Nanobody mutants against a Blastopirellula BON domain

The binder, a 122-residue nanobody, covered a largely helical surface of a BON domain-containing protein from Blastopirellula. Leucines, alanines and a tyrosine made up much of this patch, with a glutamine and a histidine among them and another tyrosine on an adjoining loop. Every structure and binding outcome described here came from computer prediction, and none was measured.

Target sequence: MSAADRCLELANRVRHALELLGYPDLNHISCEASSTDEITLRGSTNSLYLRQAAHAVAQHVPGVQKVRNRIVVLDSAQPAV

Starting nanobody: QVQLQESGGGLVQAGGSLRLSCAASGTNFRIIATGWYRQAPGKERELVAGILSNGLTHYADSVKGRFTISRDNAKNTVYLQMNSLKPEDTAVYYCAVLASDRDAPGGLYRYWGQGTQVTVSS

This is the structural model for those sequences.
């Protein structure tokens, strides 16, 4: 199995784990494997909670050794998480 | 595996308070996130509040300012303090956790409690 195939498989596992959280706003977060054991998360959210939840989930997926969290938290007038 | 037990539900008059508890037990697990959900008759289950292992919290707009989620790590228990209760808060409340098994290269699992009824009368 190629390194590219291993990267895709890792990214798919992370995407499934994010779905387990059950927050629809995370369905728009992209996850890419930058190596066979490193995941980069990208996208935007209005919640620090959701950014940190995505990070915590990704780092607990089997095979992930490092998470780069590039999710941007958008400024909001609401006093949220 | 993780087993969850909710408690603290009941009947209360509008304006009153209740405190729900969700006690987690089991072996070889690490809880990543805990959430409280509720389901009223004829409606879909909705997230009410969540707490991450690092302490960050999240609330549905309908309960902000009235409900507080908290955690006691020594007891493996998460609480939902519900103040200023309204009849529309009437529902079965469920806790759920997302947890991992540290001893196996297994995945993440979401575990649900069996629910506790909260009824708010006018």
């Amino acid at each position: 199995m190629s390194a590219a195939d291993r990267c895709l498989e890792l990214a798919n596992r992370v995407r499934h784990a994010l779905e387990l959280l059950g927050y629809p706003d995370l369905n728009h977060i992209s996850c890419e494997a930058s190596s066979t054991d490193e995941i980069t998360l990208r996208g935007s959210t209005n919640s620090l909670y959701l950014r940190q939840a995505a990070h915590a989930v990704a780092q607990h997926v089997p095979g992930v050794q490092k998470v780069r969290n590039r999710i941007v938290v958008l400024d909001s007038a609401q006093p949220a998480v | 595996q993780v087993q969850l037990q909710e408690s603290g539900g009941g009947l209360v008059q509008a304006g009153g308070s209740l405190r729900l508890s969700c006690a987690a037990s089991g072996t070889n697990f690490r809880i990543i996130a805990t959430g409280w959900y509720r389901q009223a008759p004829g409606k879909e289950r909705e997230l009410v509040a969540g707490i991450l292992s690092n302490g960050l919290t999240h609330y549905a707009d309908s309960v902000k300012g009235r409900f507080t989620i908290s955690r006691d790590n020594a007891k493996n228990t998460v609480y939902l303090q519900m103040n200023s209760l309204k009849p529309e808060d009437t529902a079965v409340y469920y806790c759920a956790v997302l947890a991992s098994d540290r001893d196996a290269p297994g995945g993440l699992y979401r575990y649900w409690g069996q629910g506790t009824q909260v009824t708010v009368s006018s």

Residues are numbered sequentially along each chain, not by an antibody scheme. Mutations always refer to the binder, and each mutant was compared with the working design, meaning the best one up to that point.

At the start, the binder's CDR2 lay along one target helix: L52 against target Y49, Q52 and A53, L56 against target L48, Y49 and Q52, and H58 against target Y49. In CDR1, I32 met target A56 and H60. In CDR3, L98 rested on target L20 and L21, and R110 hydrogen-bonded to the backbone of target L20. Framework residue L47 touched target Y23.

Mutant 1. It seemed from the prediction that I51→V + H58→D, placed in the starting design, was favorable to binding. Both positions were in CDR2. Valine at 51 only grazed target Y49, as isoleucine had, and aspartate at 58 sat against that tyrosine in place of histidine. The contacts therefore did not explain the gain, and neither mutation could be credited alone. This became the working design.

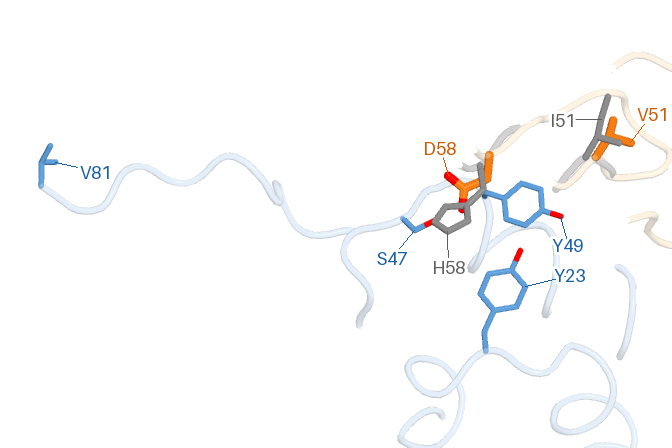
H58→D and I51→V near target Y23, S47 and Y49, with old side chains in gray, new ones in orange and target residues in blue. Throughout, dashed lines are the polar contacts of just the one model drawn; the text counts only contacts that most of the models share.

Mutant 2. With L52→S + L56→I, the binder was expected to bind the target far less strongly. These CDR2 leucines had both covered target Y49 and Q52, with L52 also reaching target A53, and the mutant could not be placed reliably on the target. Serine removes most of a nonpolar side chain and isoleucine moves the branch nearer the backbone, so either could have spoiled the fit. The pair was dropped.

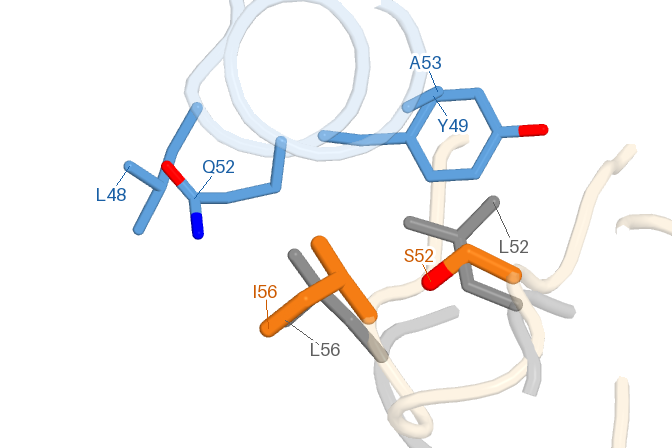
L52→S and L56→I beside target L48, Y49, Q52 and A53.

Mutant 3. Following A33→I + D58→I, the modelled binder bound about as strongly as before. In CDR1, A33 had hardly reached target L21, whereas isoleucine made full contact with it and with target A53. Isoleucine at 58 kept target Y49 and added target L50. The extra nonpolar contact brought no net benefit, although opposing effects of the two mutations could not be excluded. The working design was unchanged.

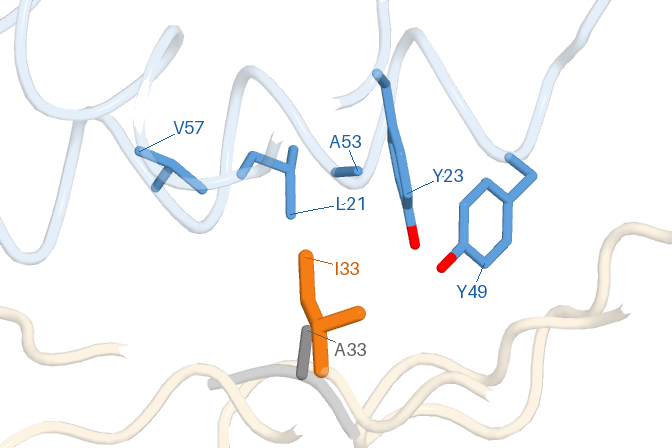
A33→I among target L21, Y23, Y49, A53 and V57.

Mutant 4. The R30→I + V51→I + L108→I variant was predicted to bind better. Position 30 in CDR1 still only brushed target H60, and position 51, back to its original isoleucine, still only brushed target Y49. The visible change was in CDR3, where L108 had touched target H60 and V61 and I108 also reached target A17 and V57. Binder I32 gained target V57 as well. Isoleucine's shape may have suited this nonpolar spot between helices, but the three mutations were not separated. All were carried into the working design.

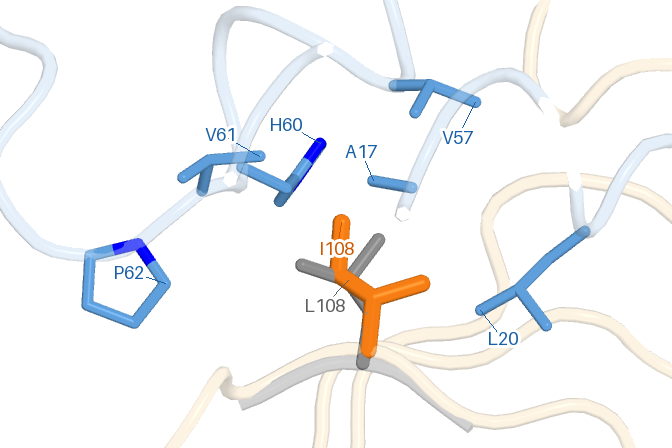
L108→I with target A17, L20, V57, H60, V61 and P62.

Mutant 5. For I32→G + L56→M + I108→Y, computed binding deteriorated sharply. I32 had lain against target A56, V57 and H60, and glycine kept only a faint touch on A56 and H60. Methionine preserved the partners of L56, while tyrosine at 108 held target A17, V57 and H60 but lost V61. Target H60 gained contact with binder I30 and lost it with binder S100. Stripping the side chain from position 32 was a plausible cause, though the large ring at 108 may also have fitted poorly. None was kept.

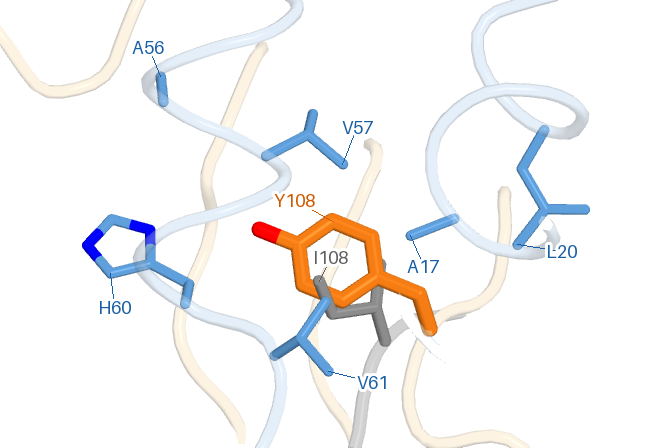
I108→Y with target A17, L20, A56, V57, H60 and V61.

Mutant 6. The predicted call for G106→L + G107→F + R110→Y was greatly reduced binding. The two CDR3 glycines had skimmed target P62. Leucine at 106 met target R13 instead, and phenylalanine at 107 found no lasting partner. Tyrosine at 110 leaned on target L21 but lacked arginine's hydrogen bond to the target L20 backbone, and binder I30 moved against target H60. The missing bond may have mattered, as may the loss of glycines, which allow turns that other residues make with difficulty. The set was rejected.

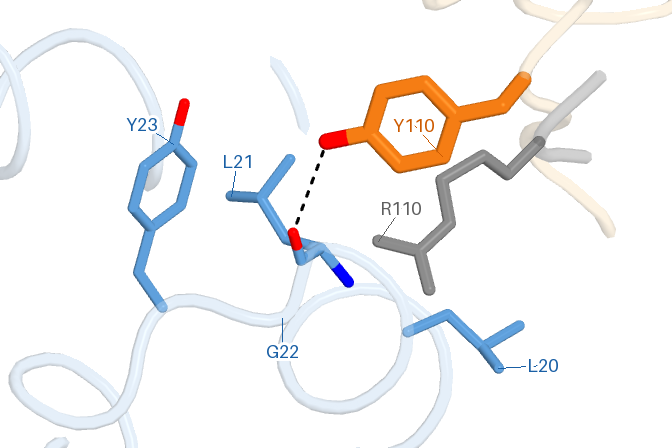
R110→Y next to target L20, L21, G22 and Y23.

Mutant 7. In the model, S100→H + G106→D + I108→L appeared unfavorable to binding. S100 in CDR3 had sat against target H60, which the larger histidine scarcely met, and aspartate at 106 stayed as marginal to target P62 as glycine. Leucine at 108 retained target H60 but gave up A17, V57 and V61. This agreed with mutant 4 in suggesting a preference for isoleucine, again with other mutations present. The working design stood.

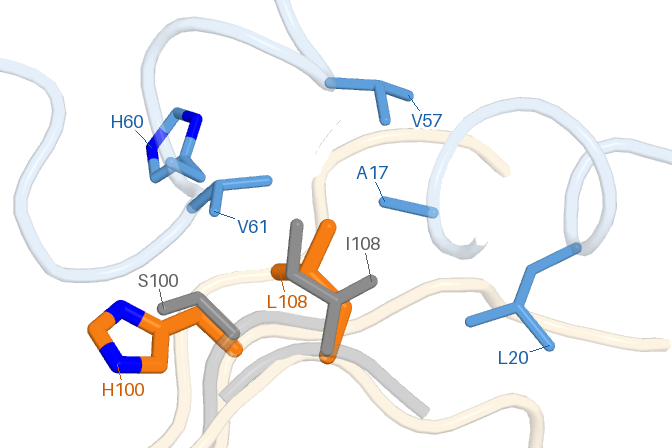
S100→H and I108→L near target A17, L20, V57, H60 and V61.

Mutant 8. Once given Y109→R + R110→Q, the binder was expected to bind less strongly. Position 109 in CDR3 was peripheral to target L20 with either side chain. At 110, glutamine made only slight contact with target L20, and the backbone hydrogen bond was gone. Being shorter and uncharged, glutamine may have been a poorer partner for a backbone carbonyl. Neither mutation was retained.

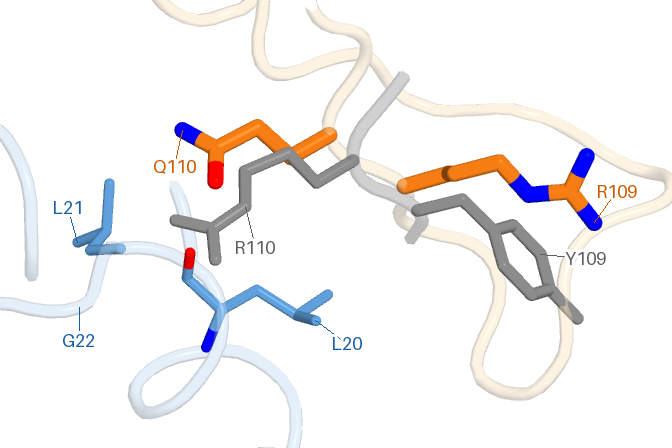
Y109→R and R110→Q alongside target L20, L21 and G22.

Mutant 9. After T57→A + Y109→R, predicted binding was about as strong as before. Position 57 in CDR2 remained at the fringe of target Y49 and position 109 at the fringe of target L20, while binder I108 slipped away from target V57. Arginine thus looked tolerable at 109, which pointed toward R110→Q as the likelier problem in mutant 8. The working design was left as it was.

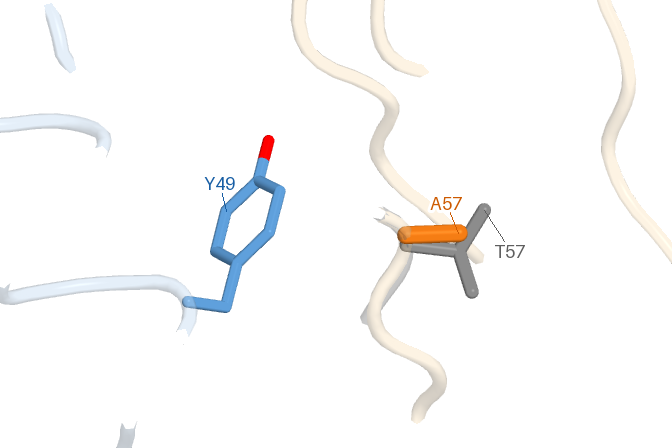
T57→A near target Y49.

Mutant 10. The L52→N + Y109→R variant was computed to bind much worse. No dependable binding pose emerged, so there were no new contacts to compare. Since Y109→R had been tolerated in mutant 9, suspicion fell on position 52. Asparagine is close to leucine in size, but its polar amide was probably a poor match for the target's Y49 ring and A53 methyl, which leucine had covered along with target Q52. The mutant was discarded.

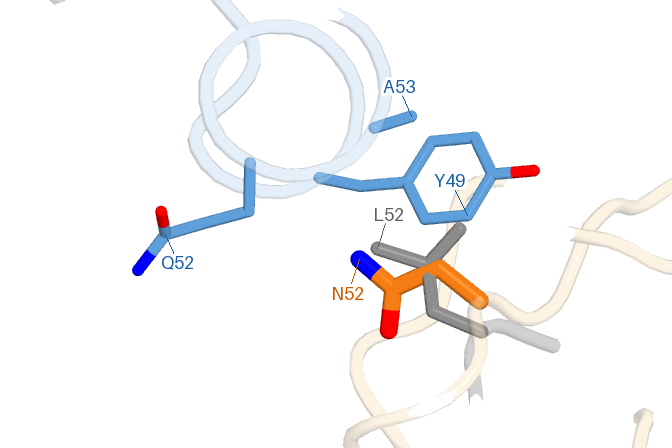
L52→N facing target Y49, Q52 and A53.

Mutant 11. For D58→F alone, modelled binding deteriorated greatly. Phenylalanine lay against target Y49 just as aspartate had, but contacts loosened elsewhere: binder L56 lost target L48, binder S100 lost target H60, and binder I108 lost target V57. Such widespread losses suggested that the bulky ring had shifted the whole binder. Nonpolar character alone seemed an unlikely cause, given that isoleucine had been accommodated here in mutant 3. D58 stayed.

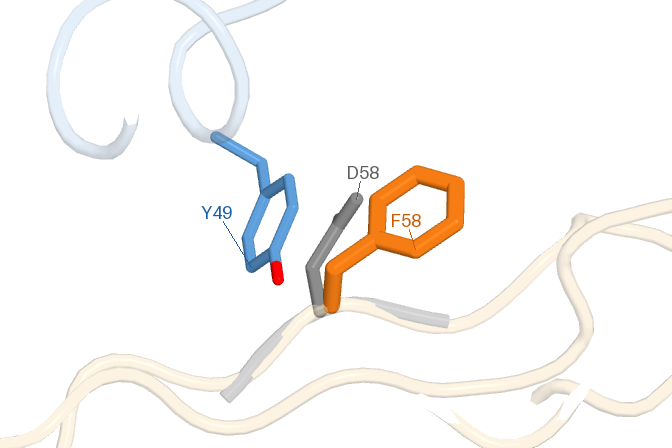
D58→F beside target Y49, with the old binder laid onto the new pose.

Mutant 12. The prediction for L98→D was reduced binding. Leucine in CDR3 had covered target L20 and L21, whereas aspartate kept only L21 and formed a hydrogen bond to target Y23. Binder L47 lost its contact with that tyrosine, and binder R110 traded its bond to the target L20 backbone for contact with target L21. The new hydrogen bond apparently did not repay these losses and the cost of putting a charge among leucines. L98 was kept.

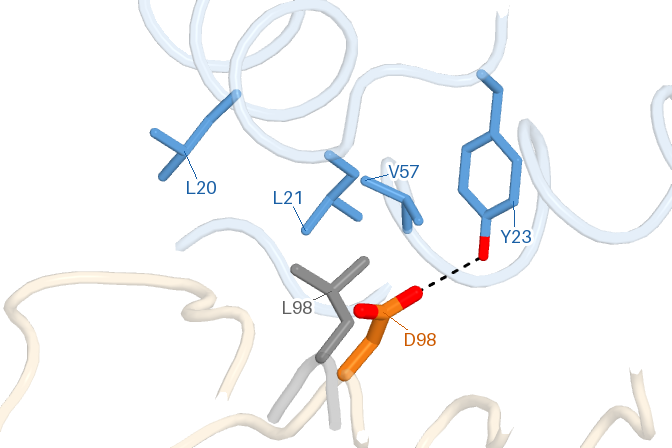
L98→D among target L20, L21, Y23 and V57.

Mutant 13. Placed in the working design, A33→L + L56→V + D58→P seemed strongly unfavorable to predicted binding. Leucine at 33 came no nearer to target L21 than a light touch, like alanine. Valine at 56 held target Y49 but fell short of target L48 and Q52. Proline at 58 still met target Y49, although it lacks a backbone NH and could have disturbed the strand. Both CDR2 mutations were reasonable suspects, and none of the three was adopted.

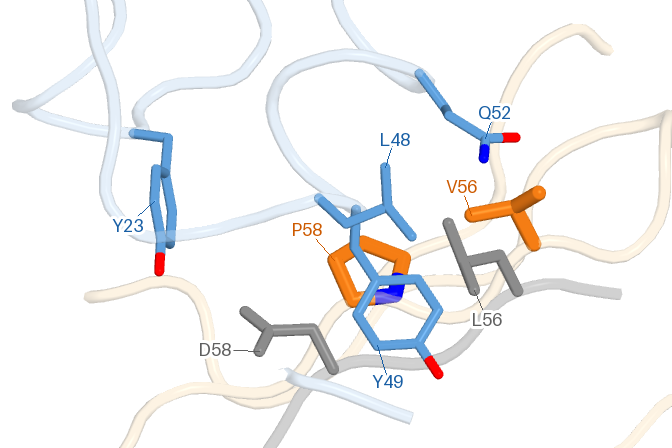
L56→V and D58→P with target Y23, L48, Y49 and Q52.

Mutant 14. Carrying L52→V + G106→R, the binder was expected to bind far less strongly. Valine kept target Y49 and A53 but no longer reached target Q52, and arginine at 106 only glanced off target R13 and P62. Position 52 may have needed leucine's length as well as its nonpolar character. However, replacing a loop glycine and bringing a positive charge near target R13 could also have hurt. The pair was set aside.

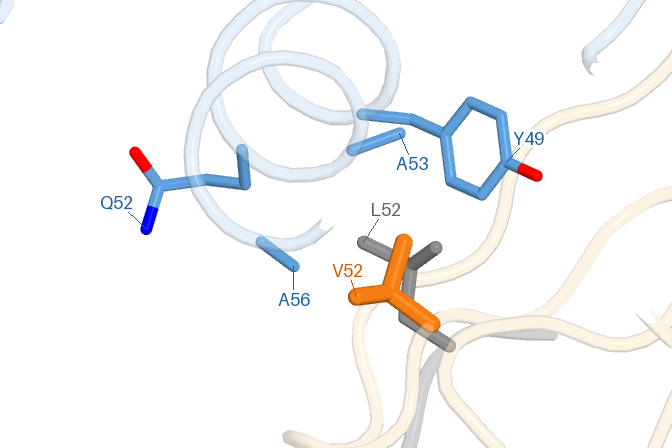
L52→V facing target Y49, Q52, A53 and A56.

Mutant 15. Following T57→I + Y109→M, computed binding stayed about the same. Like the residues they replaced, isoleucine at 57 had little contact with target Y49 and methionine at 109 had little with target L20. Binder I108 again lost target V57 with no evident penalty. Together with mutant 9, this suggested that both positions were fairly permissive. The working design did not change.

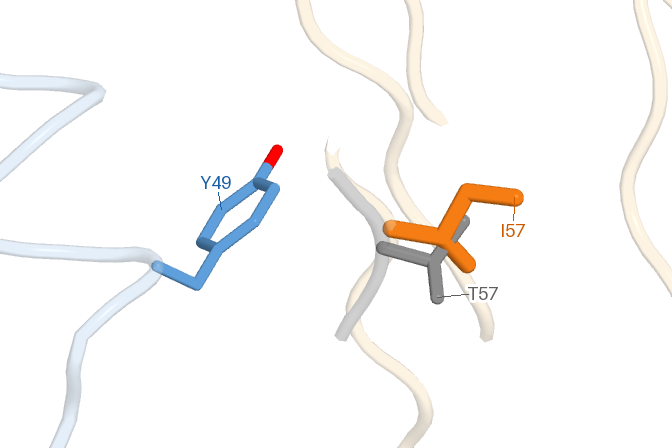
T57→I near target Y49.

Mutant 16. The L56→F + T57→W + S100→R variant bound much worse in the prediction. Phenylalanine at 56 touched target L48 and Q52 but let go of target Y49, tryptophan at 57 lost even threonine's slight contact with that tyrosine, and arginine at 100 kept target H60. Neighboring large rings may have crowded CDR2, but the loss could not be assigned to one mutation. All three were dropped.

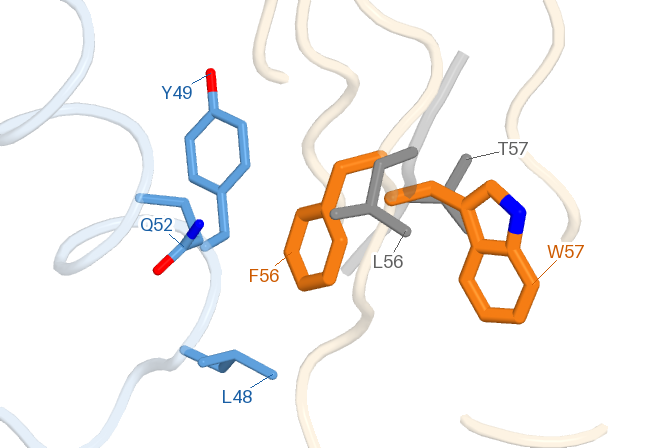
L56→F and T57→W near target L48, Y49 and Q52, with the old binder laid onto the new pose.

Mutant 17. For R110→K, predicted binding improved. Lysine preserved the positive charge and the hydrogen bond to the target L20 backbone, which tyrosine and glutamine had both failed to make. In CDR2, the backbone of binder I51 also gained a hydrogen bond to target Y49. Lysine's smaller head group may have let the binder settle more closely, though the contacts did not show how the effect reached CDR2. This became the working design.

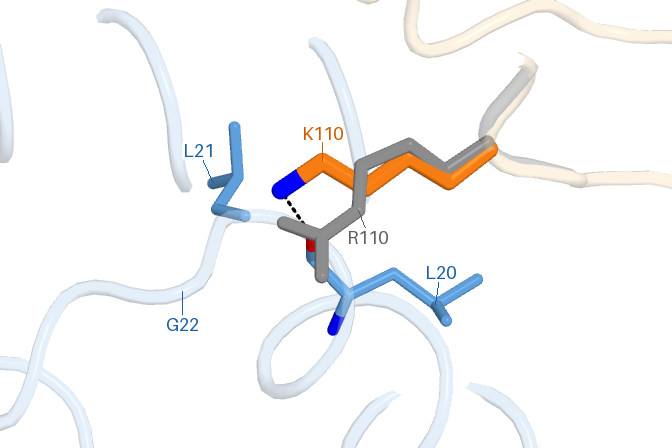
R110→K next to target L20, L21 and G22.

Mutant 18. The predicted call for L52→Y was severely reduced binding. Leucine had fitted against target Y49, Q52 and A53, and with tyrosine the model found no convincing way to seat the binder. The ring was probably too large for the site. Taken with the serine, asparagine and valine mutants, this single mutation suggested a close requirement for leucine's size and chemistry. L52 was retained.

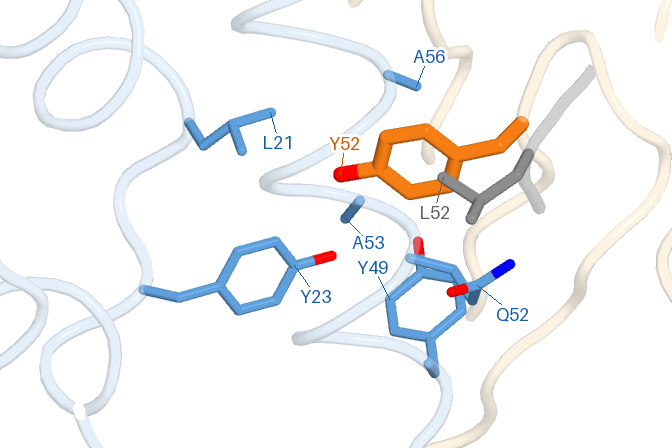
L52→Y among target L21, Y23, Y49, Q52, A53 and A56.

The best design overall was mutant 17, which differed from the start by R30→I + H58→D + L108→I + R110→K. It was predicted to bind far better than the starting nanobody, and its interface was modelled with confidence.

Final nanobody: QVQLQESGGGLVQAGGSLRLSCAASGTNFIIIATGWYRQAPGKERELVAGILSNGLTDYADSVKGRFTISRDNAKNTVYLQMNSLKPEDTAVYYCAVLASDRDAPGGIYKYWGQGTQVTVSS

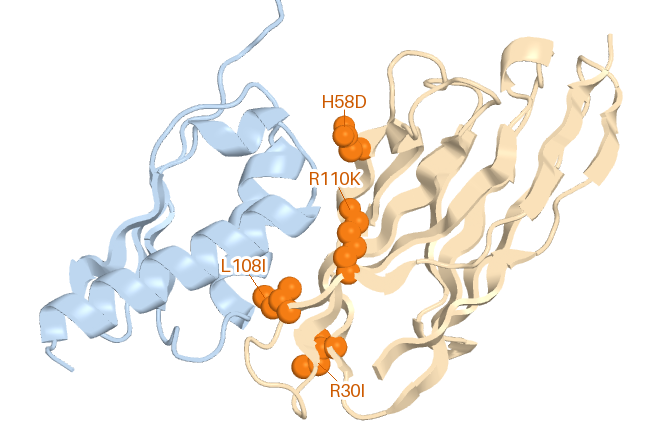
The final complex, with the target in pale blue, the binder in pale orange and side chains that differ from the start as orange spheres.

Overall, the predictions favored medium-sized aliphatic side chains over this target's helices, with polar links at the edges. Around target Y49, they favored leucine at binder 52, leucine at 56 to span target L48 to Q52, and a modest side chain such as aspartate at 58, backed by the backbone hydrogen bond from I51. Around target V57 and H60, the preferred designs had isoleucine at binder 32 and 108 and a small serine at 100, though these were never varied singly. Target L20 and L21 were best served by leucine at binder 98 and by lysine at 110 bonding to the L20 backbone, with binder L47 against target Y23. Binder positions 57 and 109 accepted several substitutions but offered no gain.

The predictions argued most directly against large aromatic rings at binder 52 and 58 and a negative charge at 98. Combined mutants also cautioned against polar or shorter residues at 52, shortening 32 or 56, giving up the hydrogen bond at 110, and replacing the glycines at 106 and 107.